Student: Which surface of this Leptospira HNH endonuclease does the 88-residue minibinder cover?

Target sequence: MAEKNKLTNKDGKFVFKASHFRELLAKQEYKCYITNRDLTPEVTFAEHIVPLRLGGTHCQNNICLVHEILYRMKRYHSIDEIVEMSADVINNLGNKYGYKITKTKKR

Starting binder: MVLLQALRIILRVLAKSENPAVRAIAREYQRKLKDLLSRNLSDEDRRWGVRDLFIDLKTDLAEEGFDDELFAPFEQGDFKEGVRRLKR

In silico complex, binder last:
């Protein structure tokens, strides 16, 4: 289990500030990194792309901005885990909500 | 809205901390928040500014040993739980 603030990586001297947040926001064109949903001040959270528990580091190139719903669903899980879990949800329940998916060939 | 209210509550609690460094951070951000709110900004720009202050506040408090999880209830609008955790 990784804790975000334990791994602020004080040894590496990176400290996440509003300026870095603004840079990411602009780079992502105000869109969630994972879902592409629009970001507003109320729903935007910073998240590690590679979770610290999986060897990710606290540095700007390993941080993205995500929508609050995704942030709460993802926690310390990897993007791969979230994608796989989401596919399972849609495969099991998606038809009820008018959604279907197919798995494409792996690259 | 929720984030502005959260900031006000957090800073009020931390201004009473027994730790002088935490009190100093609280007073600094109270001043920054007052300055932000005094500016002639659109509602959206003000809300982004409040988000900026919250980010920097959490970062400064992390240097004083505050776990980021202490602030999660505030971000969710659960101010009673948030205050309870901060006063622990």
């Amino acid at each position: 289990m990784a804790e975000k603030n334990k791994l602020t990586n004080k040894d590496g001297k990176f400290v996440f500030k509003a300026s870095h947040f603004r840079e990411l926001l602009a780079k992502q064109e105000y869109k969630c990194y994972i879902t592409n949903r629009d970001l507003t001040p109320e729903v935007t959270f910073a998240e590690h792309i590679v979770p610290l528990r999986l060897g990710g580091t606290h540095c700007q190139n390993n941080i993205c901005l995500v929508h609050e719903i995704l942030y709460r669903m993802k926690r310390y899980h990897s993007i791969d885990e979230i994608v796989e879990m989401s596919a399972d949800v849609i495969n099991n329940l998606g038809n009820k909500y008018g959604y279907k998916i197919t798995k494409t060939k792996k690259r | 809205m929720v984030l502005l209210q959260a900031l006000r509550i957090i800073l009020r609690v931390l201004a009473k901390s027994e730790n002088p460094a935490v009190r100093a951070i609280a007073r600094e951000y109270q001043r920054k928040l007052k300055d932000l709110l005094s500016r002639n900004l659109s509602d959206e720009d003000r809300r982004w500014g409040v988000r900026d202050l919250f980010i920097d506040l959490k970062t400064d408090l992390a240097e004083e040993g505050f776990d980021d999880e202490l602030f999660a209830p505030f971000e969710q609008g659960d101010f009673k739980e948030g205050v309870r955790r901060l006063k622990r």

Tutor: A largely hydrophobic patch of helix, strand and loop with charged edges. From the binder's third helix, W48 nestles among target F21, R22, L25, Y30, L39, T40, P41 and T44, while I55 lies against target F16, K17 and F21. Binder R47, D52 and D60 form salt bridges with target E42, R22 and K17, respectively, and binder R51, D56 and T59 hydrogen-bond to the target's backbone. All structures and binding effects here are computed from modelled interfaces, not measured.

Student: Each mutant faces the best design so far, the baseline. How does I55M+D68Y+E75Y compare with the start?

Tutor: It ranks far worse. M55 keeps isoleucine's neighbours, Y75 leans more fully on target F45, and Y68 makes no lasting contact. Binder R51 even gains a hydrogen bond to the backbone of target T44, so the contacts don't explain the drop.

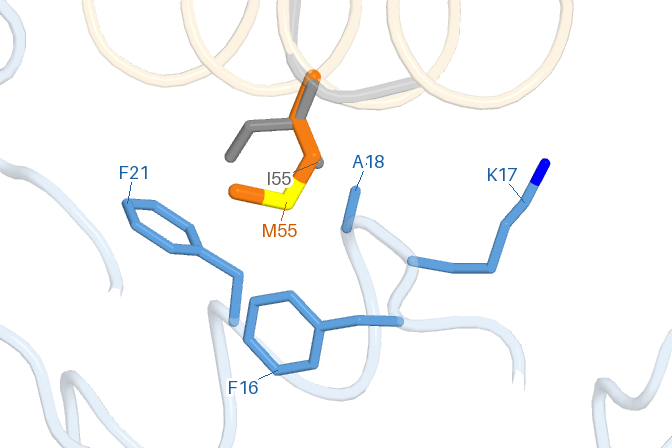
I55M beside target F16, K17, A18 and F21, with the old side chain gray, the new one orange and target residues blue. These views use one predicted model apiece and draw its polar contacts as dashes; only those that persist from model to model count as bonds in the text.

Student: What about E63Q+Q76R?

Tutor: It ranks about level, so the baseline stays. Position 63 has no stable contact either way. Q76 rests against target R72, and arginine puts a like charge there, with no evident net cost.

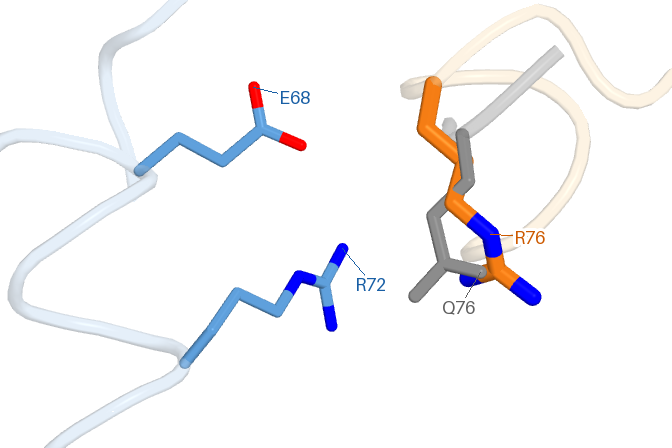
Q76R near target E68 and R72.

Student: And L3V+A62Q+D68K?

Tutor: This mutant ranks better and becomes the baseline. Position 3 stays off the target, Q62 loses a faint touch on target K10, and K68 grazes target L52. Elsewhere, binder M1 settles against target P41, and the backbone of binder E75 hydrogen-bonds to target R72. The benefit may be indirect, and no single mutation can claim it.

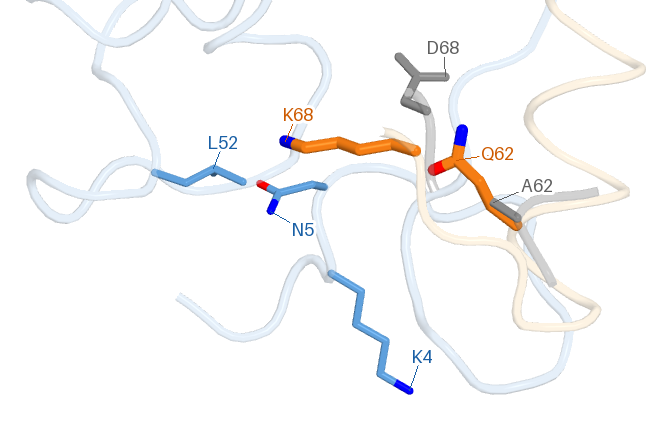
D68K and A62Q with target K4, N5 and L52.

Student: What happens with W48F+E69A?

Tutor: A large predicted loss, with no reliable placement of the binder. E69 has no regular partner on the target, whereas W48 fills the hydrophobic patch. The smaller phenylalanine plausibly covers too little of it, though the mutations aren't separated.

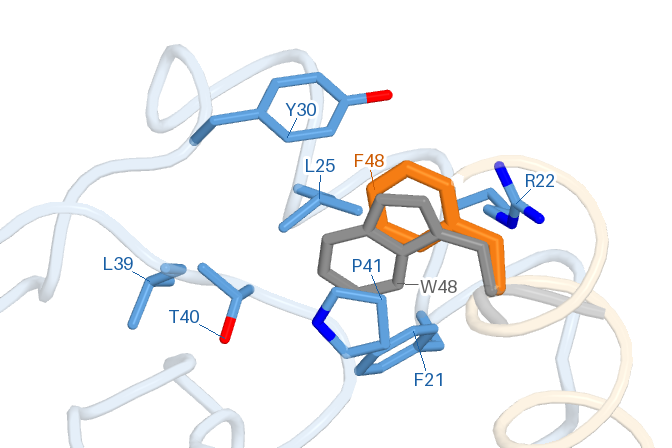
W48F laid onto the baseline pose, among target F21, R22, L25, Y30 and P41.

Student: How does E63Q+D78R fare?

Tutor: Its ranking is essentially unchanged, and it isn't kept. In this baseline E63 hydrogen-bonds to target N9, while Q63 simply rests against it. Position 78, in a binder loop, stays clear of the target.

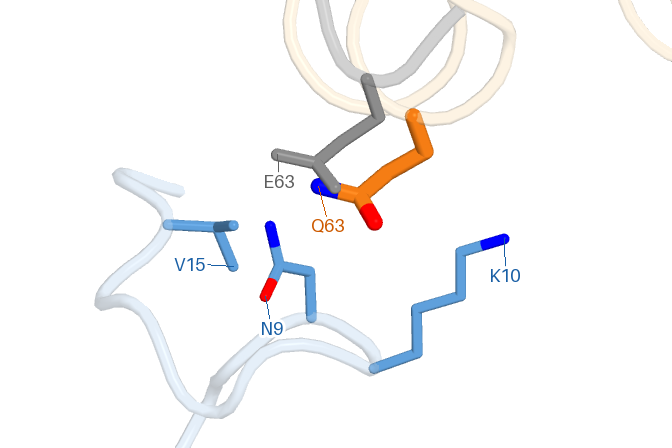
E63Q beside target N9, K10 and V15.

Student: What does V3H+I55V do?

Tutor: The modelled interaction gets stronger, and both mutations join the baseline. In the first helix, H3 reaches target E42, which V3 does not. V55, a carbon shorter than isoleucine, still meets target F16, K17 and F21. Binder R51 adds packing against target P41, while binder E75 loses its backbone bond to target R72. Either mutation could be responsible.

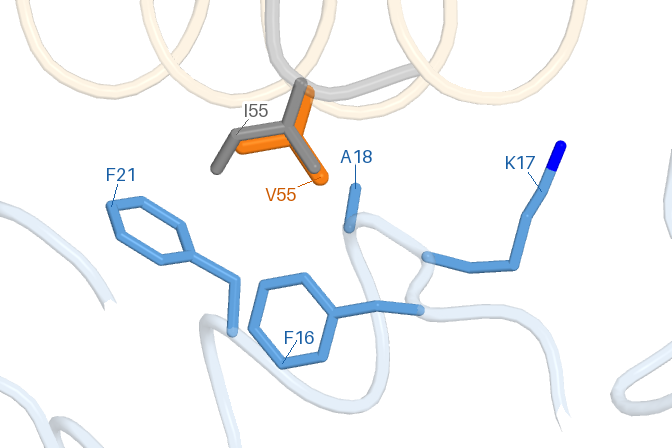
I55V with target F16, K17, A18 and F21.

Student: And H3L+E63Q?

Tutor: It ranks lower. L3 gives up target E42 and only brushes P41. Q63 loses the hydrogen bond to target N9 and most of the packing on N9 and V15, and binder R51 loses its bond to the backbone of target T44. Since E63Q appears in two neutral mutants, suspicion falls on losing H3, although the baseline differs now.

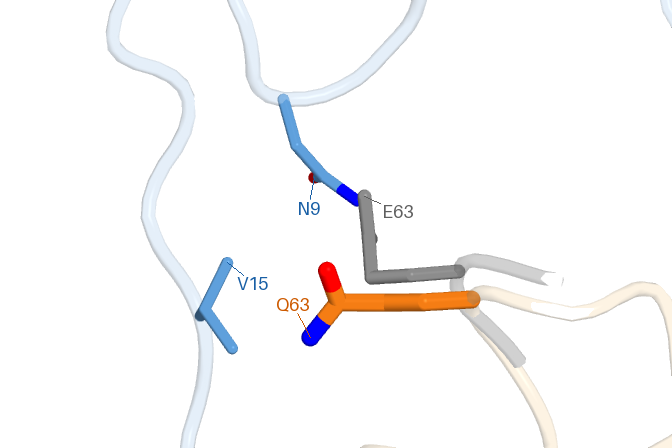
E63Q next to target N9 and V15.

Student: Where does M1H+E63Y land?

Tutor: Far below the baseline. H1 turns a glancing contact with target P41 and E42 into packing, plus a hydrogen bond to E42. But Y63 keeps target V15 while losing N9, the binder shifts, and its R51 lets go of the backbone of target P41. The new bond apparently cannot offset those disturbances.

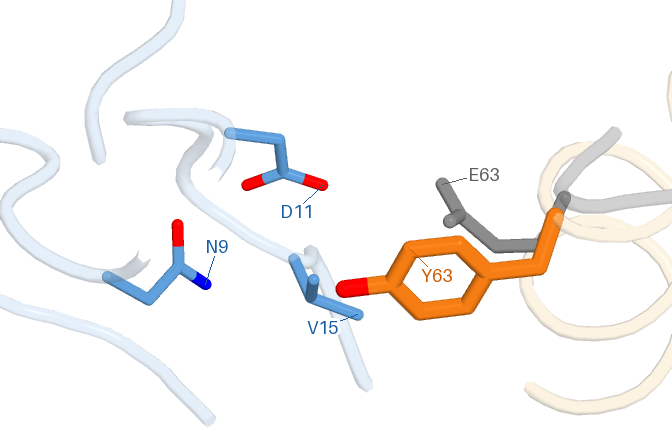
E63Y with target N9, D11 and V15.

Student: What comes of R51F+D56F+Q76W?

Tutor: It heavily underperforms in silico, and its bound arrangement is uncertain. In the baseline, R51 bonds to the backbone of target P41 and T44, D56 pairs with target K17 and bonds to the backbone of A18, and Q76 touches target R72. Phenylalanine side chains cannot make those polar links, a likely reason for the loss.

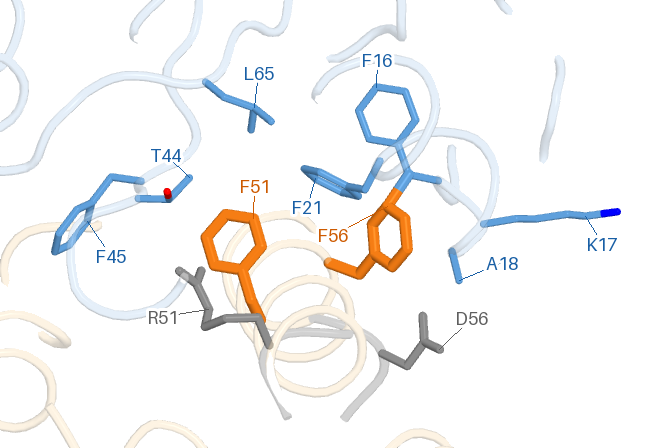
R51F and D56F amid target K17, A18, F21, T44 and F45.

Student: How about H3W+D52Q?

Tutor: It ranks much lower, without a dependable binding position. Glutamine removes the charge that D52 offers target R22, and tryptophan adds bulk where H3 meets target E42. Either or both might be at fault.

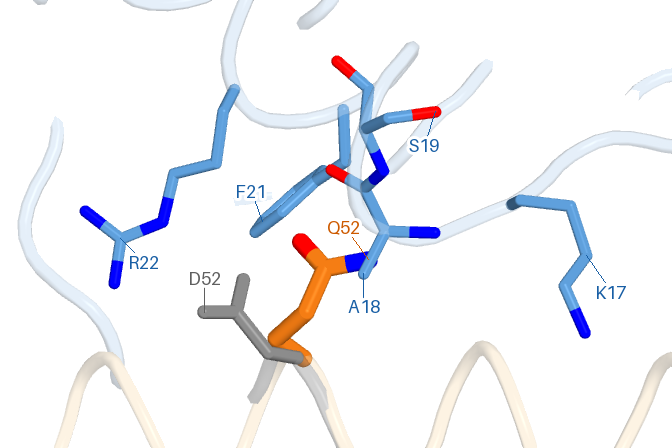
D52Q overlaid on the baseline pose, near target A18, F21 and R22.

Student: And K32N+E44L?

Tutor: The modelled interaction gets weaker. Position 32 remains off the interface, and position 44 only skims target P41 before and after. Yet binder H3 and R47 stop packing against target E42, and binder W48 against target F21, although binder R51 gains contact with target T44. The effect seems indirect.

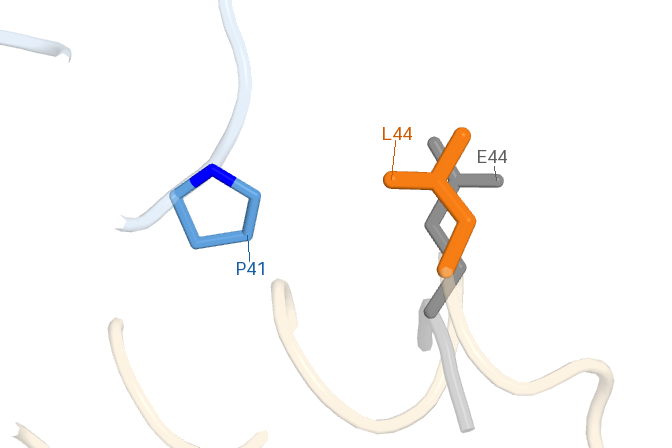
E44L beside target P41.

Student: What is the result for M1I+E75R?

Tutor: A predicted loss. I1 drops methionine's light touch on target P41 and E42, while R75 lies on target F45 as glutamate does. The backbone of binder W48 gains a hydrogen bond to target R22, so the contacts offer no clear cause.

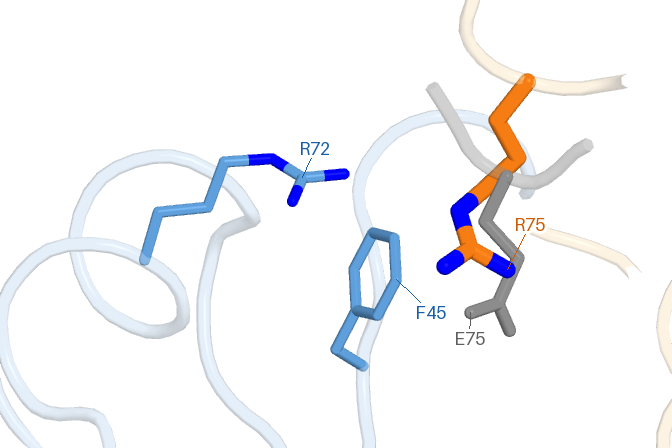
E75R with target F45 and R72.

Student: How does R47Y+D56S compare?

Tutor: It ranks far worse, and no trustworthy complex emerges. R47 lies against target P41 and pairs with E42, while D56 engages target K17 and A18. Both replacements are neutral, so the missing salt bridges are a reasonable suspect.

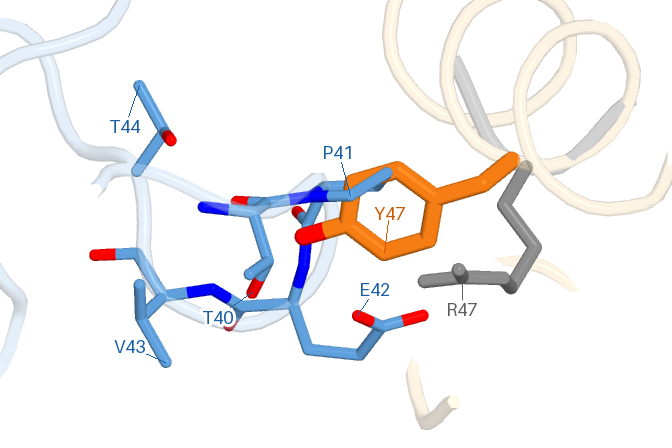
R47Y placed on the baseline pose, by target T40, P41, E42 and T44.

Student: What about E28N+D52L+E75Q?

Tutor: The modelled interaction gets much weaker. L52 touches target A18 and F21 but forfeits aspartate's salt bridge to R22, and binder W48 loses that arginine too. Q75 loosens on target F45, and position 28 stays away from the target. Perhaps D52 helps hold target R22 against the tryptophan.

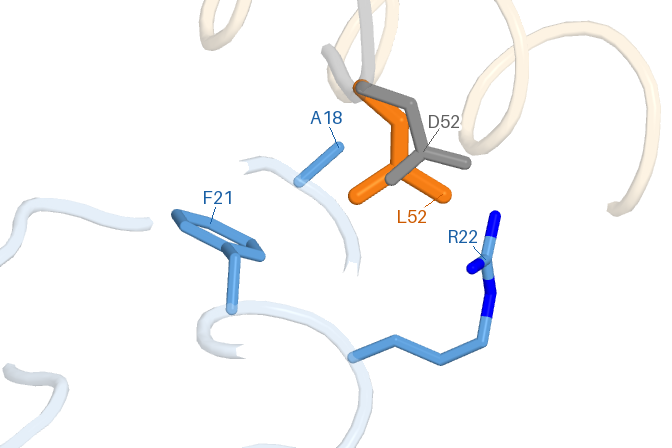
D52L with target A18, F21 and R22.

Student: And D52E+V55F?

Tutor: That mutant ranks far lower. E52 keeps the salt bridge to target R22 but no longer packs against it, and F55 has valine's neighbours. Binder W48 parts from target R22, and binder T59 from target V15. The larger side chains may disturb the helix's fit even with the charge preserved.

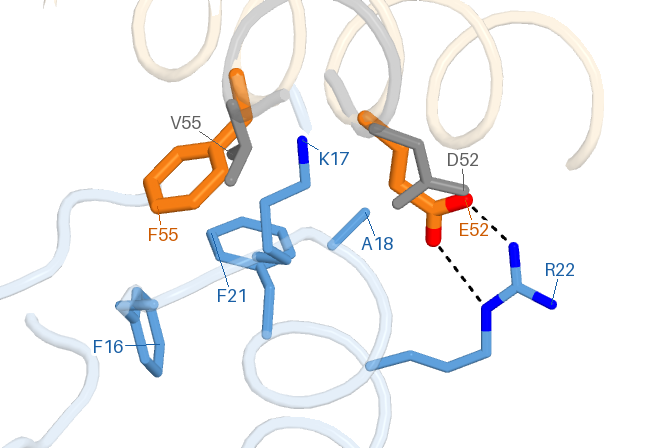
V55F and D52E beside target F16, K17, A18, F21 and R22.

Student: What does V55S+D60N give?

Tutor: A large predicted loss. S55 retains target F21 but loses F16 and K17. N60 trades the salt bridge with target K17 for contact with V15 and F16, hydrogen-bonding to the F16 backbone and to target H58. The binder moves, its T59 releasing target V15 and F16 and its D56 no longer packing on target A18. Serine may be too small and polar here, though the lost charge could matter too.

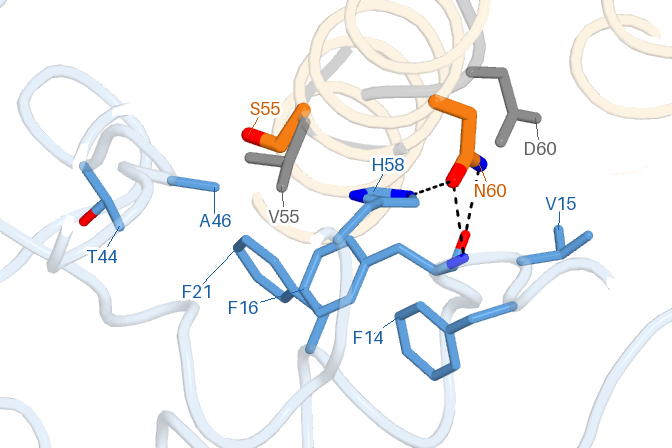
V55S and D60N, with the old binder laid onto the new pose, near target V15, F16, F21 and H58.

Student: Which design is best overall?

Tutor: The one carrying L3H+I55V+A62Q+D68K relative to the start. It ranks better than the starting binder, and its interface is confidently predicted.

Final binder: MVHLQALRIILRVLAKSENPAVRAIAREYQRKLKDLLSRNLSDEDRRWGVRDLFVDLKTDLQEEGFDKELFAPFEQGDFKEGVRRLKR

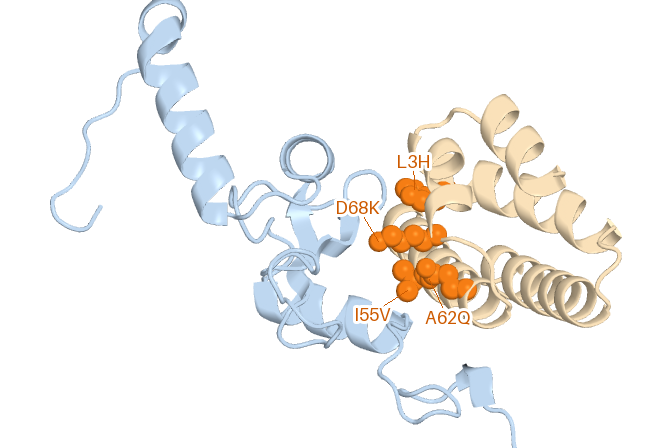
The whole final complex, with the target pale blue, the binder pale orange and side chains that differ from the start as orange spheres.

Student: So what does this target want from a binder?

Tutor: The predictions favor a helix with a large aromatic, W48, on the patch around target F21, L25 and Y30, and a compact branched hydrophobe, valine or isoleucine, at 55. Around these they favor complementary charges: binder R47 for target E42, the short D52 for target R22, and D56 and D60 for target K17. Binder R51, D56 and T59 supply hydrogen bonds to the target's backbone.

At the rim, the preferred design sets binder H3 against target E42, E63 against target N9 and V15, E75 against target F45, and Q76 against target R72. Glutamine at 63 and arginine at 76 are tolerated in some combinations.

Because the mutations come in groups, individual roles remain inferences. Still, the predictions argue against shrinking W48, putting a long, bulky or polar residue at 55, lengthening or neutralizing D52, and trading the third helix's charged contacts for aromatic rings.